# An antibody Fv against a DUF3343 domain-containing protein

The surface covered by the binder combined a helical face, bearing aromatic and basic side chains, with neighbouring loops that included an acidic stretch. It belonged to a DUF3343 domain-containing protein from Eubacteriales, and the binder was an antibody Fv.

Target sequence: MKYIATFYTHFGAFSFHKRLERLGDKSVKLIAAPRKISVSCGTAVSFSQDFAAETMADEDTEAVYLVTDDGFTLIYHNE

Starting design: VH: QVQLQESGPGLVKPSETLSLTCTVSGFSNGIQRFHWVRQAPGKGLEWLGVINSDGVTGYNTPFTSRLTISVDTSKNQFSLKLSSVTAADTAVYYCARSDNSYFDHWGQGTLVTVSS VL: EIVLTQSPDFQSVTPKEKVTITCRASQSVGKALHWYQQKPDQSPKLLIKHASTLQSGIPSRFSGSGSGTDFTLTINSLEAEDAATYYCQQLIGKTATFGQGTKLEIK

In silico complex, binder last:
């Protein structure tokens, strides 16, 4: 499965990317946020590891989407 | 609640390393973000850098060669080292915590004077 | 780097009058623009987050507006205790930046 995380800040995206690299996700990439997704920061992260908020999210993680054939399904949103 | 307190020497000689510690009460188990911000006398606020509680850092561009930020979660502390200081580094140094994209908690600040 | 430019740099104001401070960003920050008050010898204090959301414990005479690049902080009946320097701030780019500050004094 493929996911996209969005962030309030560029550092949030950078740090999430580093975190997932440490967790062994070889597909993790910094990307431009897809046009269909309303975002605070234009930098997002794509990844393949199943999302676990308790170990992956922080106060900078805005939202996480599952990538589908038709677009994006919201699976996590910070407050 | 979360409280931050800066500590360290108030006087540093030119060319030496400025070293400060921020002690955090209410340091939670989640990943939190902490920042250093400074203010030269009579001047505005200048962001220096950020550290996550998991050790990932980001530095303001002018400081990338001189600045190191580190965290010790066992002591609820994060720290700043700024090498090769000059009089231009004389400032009040603040530690702060961010939530979302704003700084919701600040330390009281500590004045560091760089002088012979 | 996102540059924040405040106006005015300095303003001397009469109590009970309305005060307006502006902040312009060099590129859009959406609503991620925040305001701080700093009194002499004190640390900054968060007033307004997300352009217009009043922080808990801040008097209702403070308000904020704007989005994108143009933002305004308003004090709707200045009190003597509001004499301070005010800063806008963003953190959505690679580096955090602050405006240069607006100093308010009481006439």
């Amino acid at each position: 499965m493929k996911y996209i995380a969005t962030f309030y800040t560029h550092f949030g995206a950078f740090s999430f990317h580093k975190r997932l690299e440490r967790l062994g996700d070889k597909s993790v990439k910094l990307i431009a946020a897809p046009r269909k997704i309303s975002v605070s920061c234009g930098t997002a992260v794509s990844f393949s590891q199943d999302f676990a908020a308790e170990t992956m999210a922080d106060e900078d993680t805005e939202a996480v989407y599952l990538v589908t054939d038709d677009g994006f399904t919201l699976i996590y949103h910070n407050e | 609640q979360v409280q931050l307190q800066e500590s360290g020497p108030g006087l540093v000689k030119p060319s030496e390393t400025l070293s400060l510690t921020c002690t955090v009460s209410g340091f939670s188990n989640g990943i939190q973000r902490f920042h250093w911000v400074r203010q030269a006398p009579g001047k505005g606020l200048e962001w220096l850098g950020v550290i996550n509680s998991d050790g990932v850092t980001g530095y303001n561009t002018p400081f990338t060669s001189r600045l190191t930020i580190s965290v010790d979660t066992s002591k609820n502390q994060f720290s700043l080292k700024l090498s090769s200081v000059t009089a231009a580094d004389t400032a009040v140094y603040y530690c702060a915590r961010s939530d979302n994209s704003y700084f919701d908690h600040w330390g009281q600040g500590t004045l560091v004077t760089v002088s012979s | 780097e996102i540059v924040l430019t405040q106006s005015p740099d300095f303003q001397s104001v009469t109590p009970k009058e309305k005060v307006t401070i502006t902040c312009r960003a060099s590129q859009s920050v959406g609503k991620a623009l925040h305001w701080y008050q700093q009194k002499p010898d004190q640390s900054p204090k968060l007033l307004i987050k997300h352009a217009s959301t009043l922080q808990s414990g801040i008097p209702s005479r403070f308000s904020g507006s704007g989005s994108g690049t143009d933002f305004t902080l308003t004090i709707n009946s200045l009190e003597a205790e509001d004499a301070a320097t005010y800063y806008c701030q963003q953190l959505i780019g690679k580096t955090a930046t602050f405006g240069q500050g607006t100093k308010l004094e009481i006439k």

All structures and effects on binding were computed by a structure prediction model, so they are plausible estimates and not measurements. Binder residues are labelled heavy or light, and numbering is sequential along each chain.

In the starting design, heavy R33, V50, N52 and V56 gathered around target F11. Heavy R33 formed a salt bridge with target D60, heavy D54 formed another with target R19, and heavy D99 lay near the like charge of target E59. CDR-L3 met target T9 and H10.

## The CDR3 loops and CDR-H2

The change heavy N100K, in CDR-H3, was predicted to boost binding over the starting design. Both asparagine and lysine rested against target Y8, so the contacts did not explain the gain, although a positive charge may have suited the nearby acidic loop. This mutant became the best design so far.

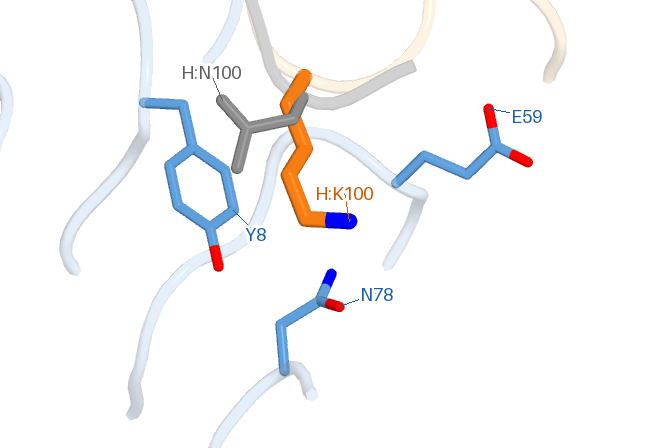
Heavy N100K is shown with target Y8, E59 and N78, with the old side chain in gray, the new one in orange and target residues in blue. These views use one predicted model apiece and draw its polar contacts as dashes; only those that persist from model to model count as bonds in the text.

With heavy N52L, in CDR-H2, computed binding went down sharply. The asparagine had lain against target F11 and hydrogen-bonded to target S15, whereas the mutant could not be placed reliably on the target. Leucine's side chain cannot form that bond, but the cause of the decline remained uncertain. Asparagine was retained.

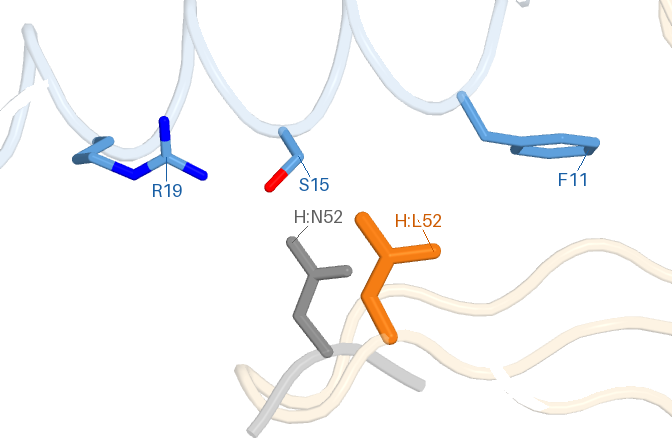
Heavy N52L is shown with target F11, S15 and R19.

Light K94R, in CDR-L3, left predicted binding about level with the best design so far and was not adopted. Arginine leaned on target H10 as lysine had, suggesting that either long, basic side chain could supply this contact.

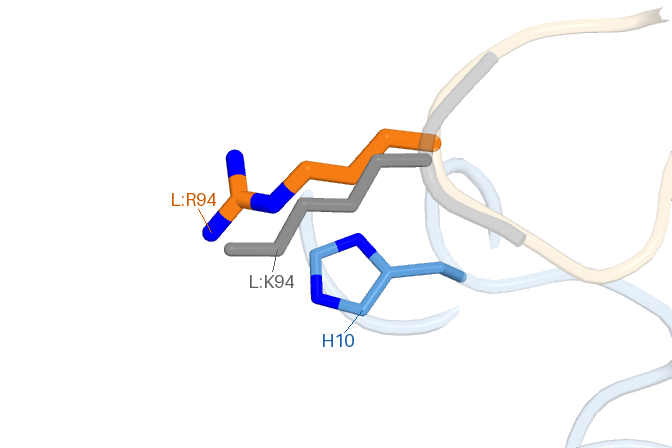
Light K94R is shown beside target H10.

The heavy N52G mutant was about as likely to bind, by the model, as the best design so far. Glycine gave up the hydrogen bond to target S15 and only grazed target F11. Also lost were the contacts of heavy I31 with target R19 and heavy D99 with target E59, and a backbone hydrogen bond between heavy D54 and target R22. The bond to S15 thus appeared dispensable, and leucine's difficulty may have been one of fit. The change was not kept.

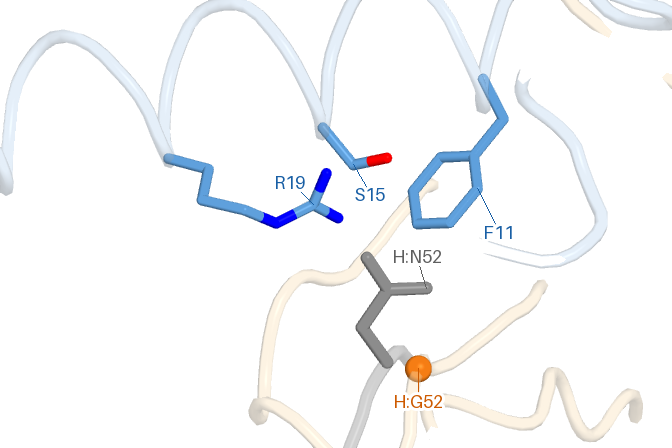
Heavy N52G is drawn with target F11, S15 and R19.

## The aromatic patch and its margins

Heavy R33F, in CDR-H1, made little difference to computed binding and was set aside. In the best design so far, the arginine formed salt bridges with target D58 and D60. Phenylalanine lost these but still touched target F11 and D60, and added G12. Light L91 gained contact with target F11 as heavy N52 lost it, while heavy I31 parted from target R19 and heavy D99 from target E59. New nonpolar contact may have offset the missing charge pairs.

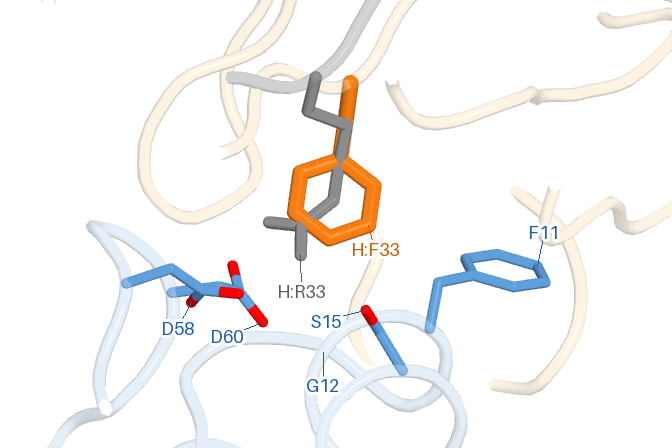
Heavy R33F is shown among target F11, G12, S15, D58 and D60.

The heavy S101Y mutant, altered in CDR-H3, was expected to be a much weaker binder. Serine had made only glancing contact with target Y8 and T9, and with tyrosine the model found no dependable arrangement of the complex. There may have been too little room for an aromatic ring, and serine stayed.

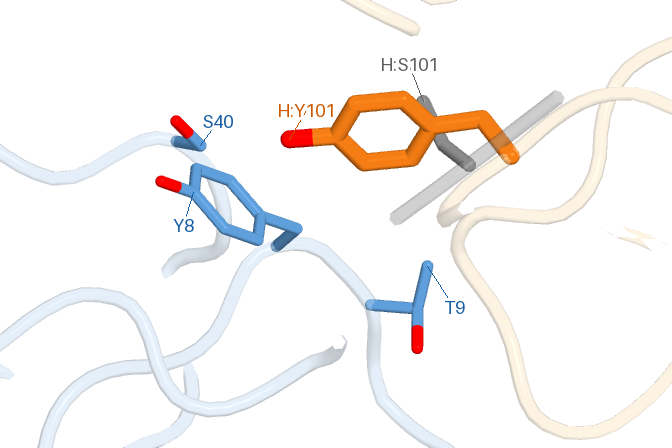
Heavy S101Y is shown with target Y8, T9 and S40.

Heavy V56T, in CDR-H2, was comparable by the score to the best design so far. Valine had contacted target F11, F14, S15 and K18. The similarly shaped threonine kept all but K18 and hydrogen-bonded to target R22, while heavy D54 lost its backbone hydrogen bond to that arginine. The exchange seemed roughly even, and valine was retained.

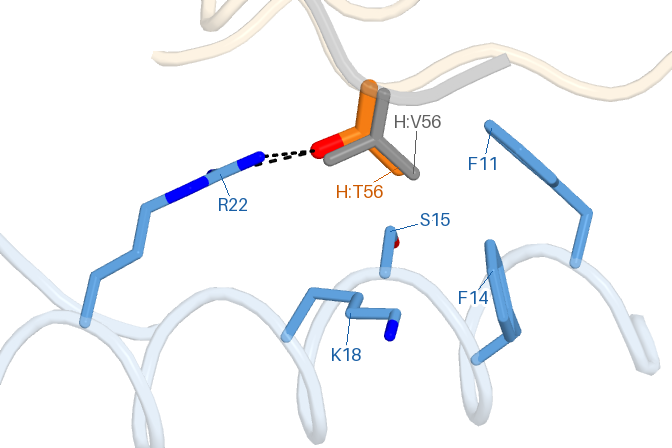
Heavy V56T is drawn with target F11, F14, S15, K18 and R22.

Computed binding held steady with light G93H, in CDR-L3. Like glycine, histidine merely brushed target H10, so the added ring apparently found little to engage. Heavy D99 lost its contact with target E59. The change was not carried forward.

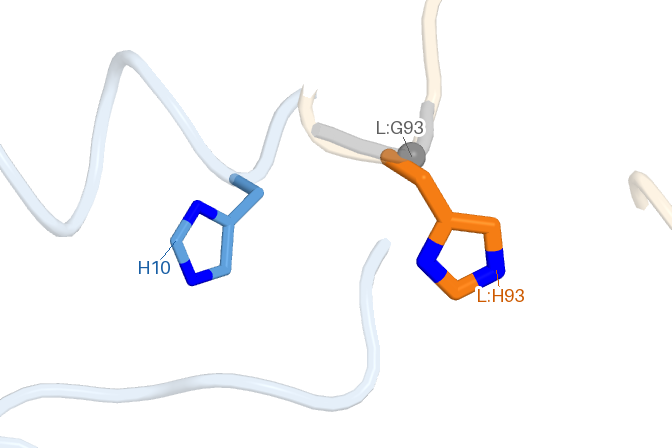
Light G93H is shown beside target H10.

## CDR-H3, CDR-H1 and the acidic loop

Heavy K100W was predicted to diminish binding greatly. Lysine had rested on target Y8, but the tryptophan mutant had no trustworthy modelled position on the target. The bulky ring, the loss of charge or both could have been responsible, and lysine remained.

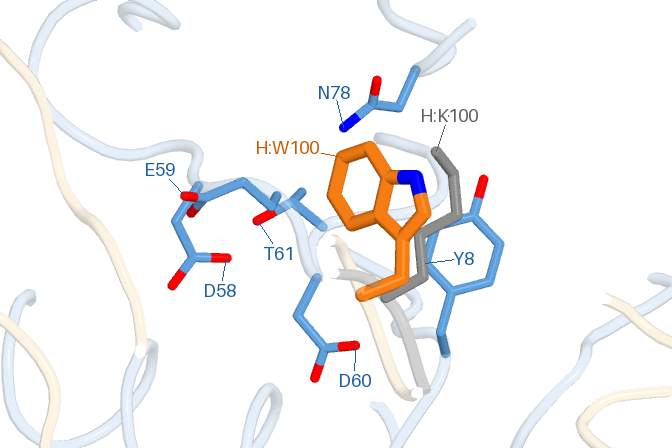
Heavy K100W is shown with target Y8, D58, E59, D60, T61 and N78.

The heavy S98T mutant, also in CDR-H3, was expected to bind about as well as the best design so far and was not kept. Serine had no consistent contact with the target. Threonine only just reached target E59, while heavy D99 lost contact with that residue. The extra methyl group probably lay too far out to matter.

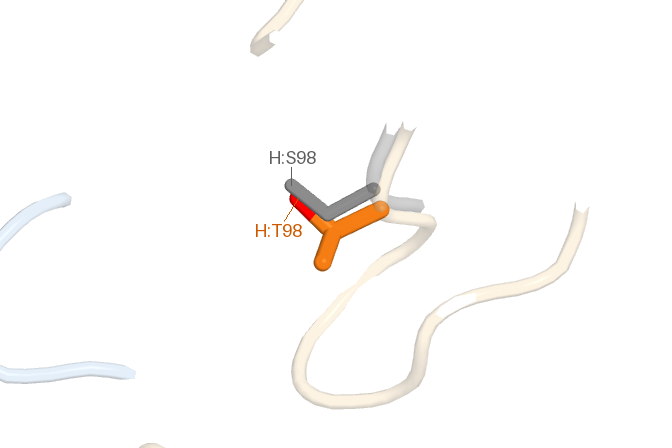
Heavy S98T is shown with no target residue close enough to be drawn.

Computed binding went down with heavy K100G, and the change was rejected. In place of lysine's contact with target Y8, glycine only skimmed target Y8, T9 and E59, and heavy D99 again parted from E59. Removing the side chain probably cost useful contact and charge, and may have loosened the loop.

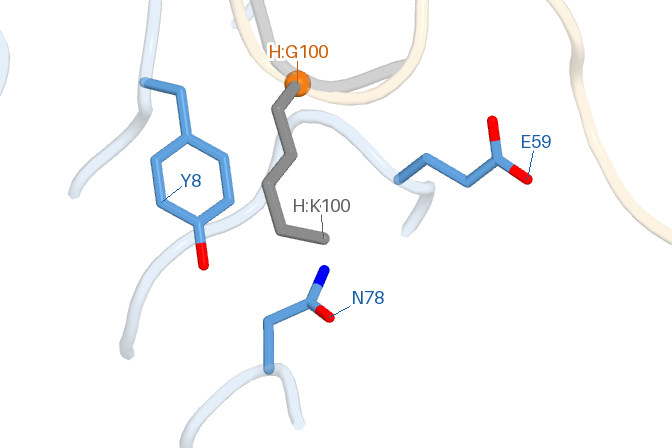
Heavy K100G is drawn with target Y8, E59 and N78.

Heavy R33K was far superior by the score and joined heavy N100K in the best design so far. Lysine preserved arginine's contacts with target F11 and D60, including the salt bridge to D60, but not the bridge to target D58. The backbone hydrogen bond between heavy D54 and target R22 disappeared, as did the contact of heavy D99 with target E59. Easing that acidic pairing was unlikely to be the whole reason, since mutants with no predicted gain had lost it too. Lysine's smaller charged group may have fitted better between F11 and the acidic loop, but the contacts did not account for so large an effect.

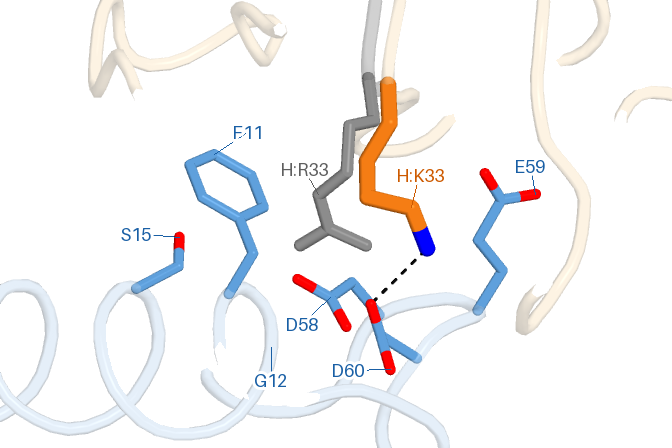
Heavy R33K is shown among target F11, G12, S15, D58, E59 and D60.

## Target S15 and the loops around Y8

The heavy N52Q mutant was much less likely to bind, by the model, and was discarded. Glutamine reproduced asparagine's contact with target F11 and its hydrogen bond to target S15. However, heavy D54 lost its salt bridge to target R19, and heavy V56 no longer reached target K18. The longer side chain may have displaced the rest of CDR-H2. Taken with leucine and glycine, this suggested tight limits on size and shape at heavy position 52.

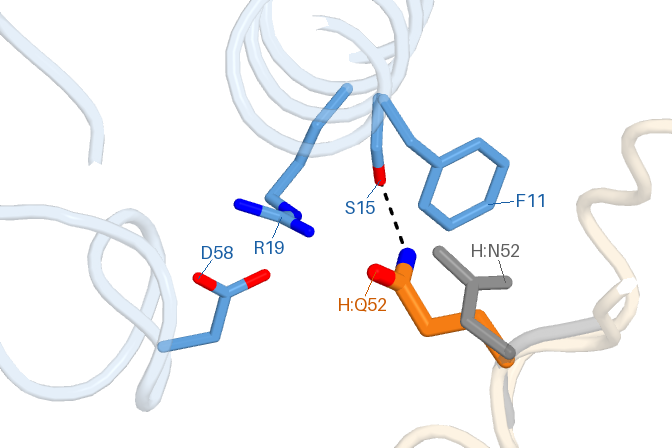
Heavy N52Q is shown with target F11, S15, R19 and D58.

Light I92W, in CDR-L3, was expected to give a weaker binder. With isoleucine, the main chain had hydrogen-bonded to the main chain of target H10. Tryptophan instead lay against target S40, C41 and G42. Accommodating the ring may have pulled the loop away from a bond that the new contacts could not replace, and isoleucine was kept.

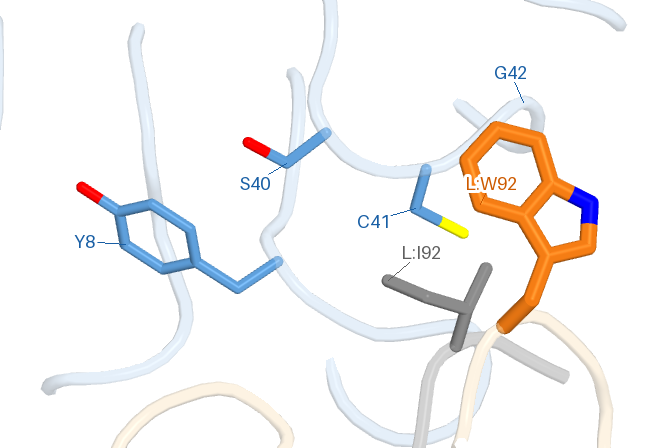
Light I92W is drawn with target Y8, S40, C41 and G42.

Heavy K100P was far inferior by the score and was not adopted. Proline touched target Y8 just as lysine had, so the contacts left the decline unexplained. Proline lacks both a positive charge and a backbone NH, and it restricts loop geometry, any of which could have mattered.

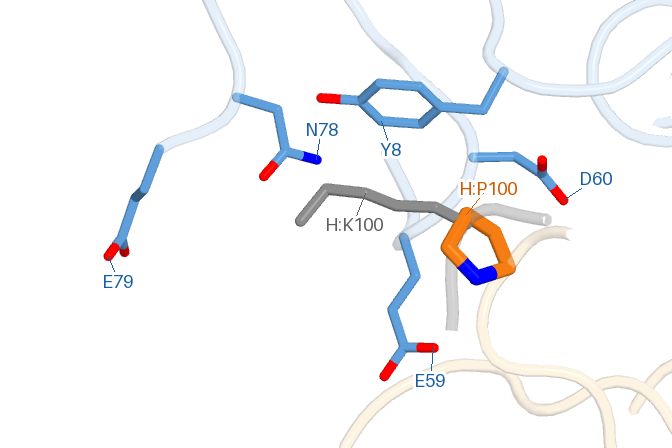
Heavy K100P is shown with target Y8, E59, D60, N78 and E79.

## CDR-H2 and the basic side of the helix

Computed binding went up with heavy D54E, which was added to the best design so far. Glutamate maintained aspartate's salt bridge with target R19. Elsewhere, heavy K100 gained a backbone hydrogen bond with target E59, and heavy K33 lost its close packing against target D60 while keeping the salt bridge. The longer acid may have held R19 while letting the other loops settle differently.

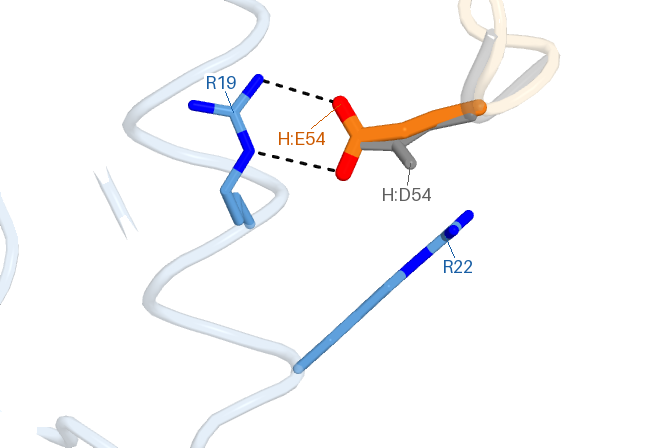
Heavy D54E is shown with target R19 and R22.

Heavy V56I was predicted to leave binding essentially unchanged. Valine contacted target F11, F14 and K18 at this stage, and isoleucine extended that patch to S15 and R22. As with threonine, the result suggested that a beta-branched side chain against the phenylalanines was sufficient. Valine stayed.

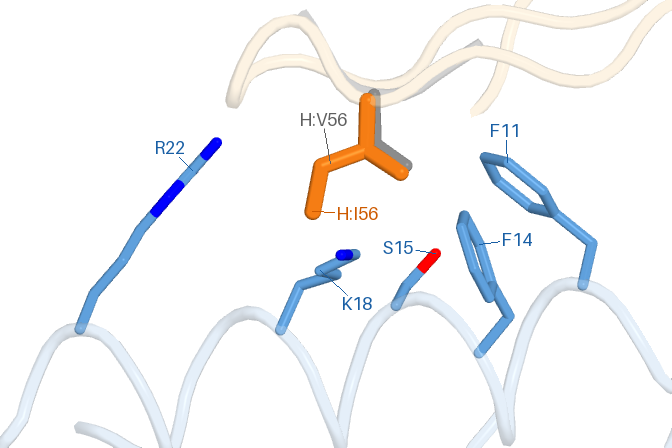
Heavy V56I is drawn with target F11, F14, S15, K18 and R22.

The heavy E54Y mutant was expected to be a far weaker binder, and glutamate was retained. Tyrosine lay against target R19 and hydrogen-bonded to it, but the salt bridge was gone. Heavy K100 lost its backbone hydrogen bond with target E59, and heavy K33 regained its packing against target D60. A neutral ring apparently could not stand in for an acid opposite R19.

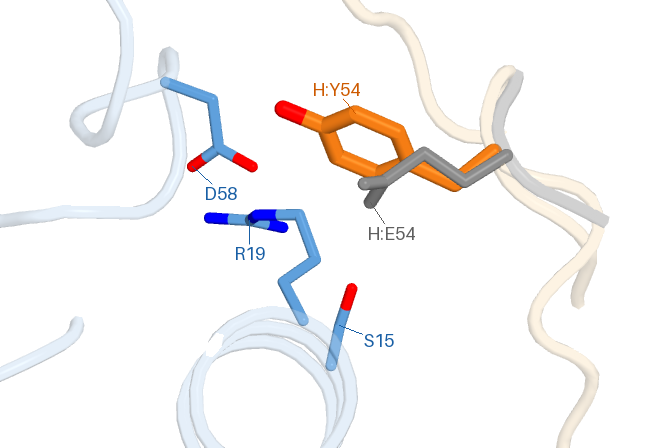
Heavy E54Y is shown with target S15, R19 and D58.

## The interface as a whole

The best design overall carried heavy R33K, D54E and N100K, with the light chain unchanged. It was predicted to bind far better than the starting design, and its interface was modelled with confidence.

Final design: VH: QVQLQESGPGLVKPSETLSLTCTVSGFSNGIQKFHWVRQAPGKGLEWLGVINSEGVTGYNTPFTSRLTISVDTSKNQFSLKLSSVTAADTAVYYCARSDKSYFDHWGQGTLVTVSS VL: EIVLTQSPDFQSVTPKEKVTITCRASQSVGKALHWYQQKPDQSPKLLIKHASTLQSGIPSRFSGSGSGTDFTLTINSLEAEDAATYYCQQLIGKTATFGQGTKLEIK

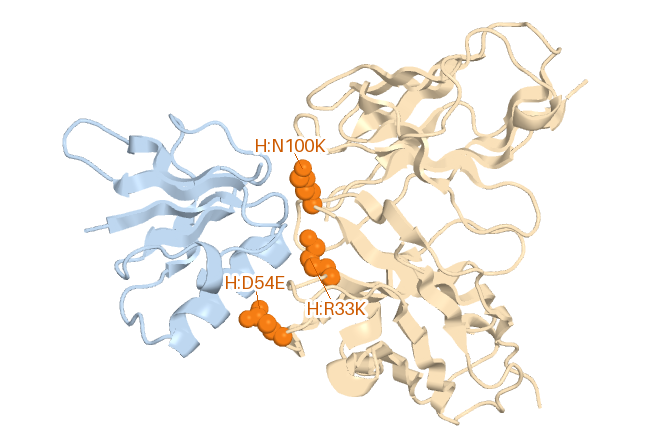
The whole final complex is shown with the target in pale blue, the binder in pale orange and the side chains that differ from the start as orange spheres.

The predictions favored a binder that surrounded target F11 and matched the charges on either side of it. Heavy K33, V50, N52 and V56 enclosed that ring, with valine, threonine and isoleucine serving about equally at heavy position 56. Toward the acidic loop, lysine was preferred at heavy position 33, where it finally formed salt bridges with target E59 and D60, and at heavy position 100, beside target Y8. Opposite target R19, the model favored an acid at heavy position 54, and glutamate over aspartate. At target H10, it favored keeping the main-chain hydrogen bond of light I92, with either lysine or arginine at light position 94.

The changes to avoid, by these predictions, were leucine or glutamine at heavy position 52, where asparagine or glycine sufficed, and glycine or proline at heavy position 100. The large aromatic side chains tried at heavy positions 54, 100 and 101 and light position 92 were also disfavored. Charged side chains of suitable length did more for predicted binding than added bulk.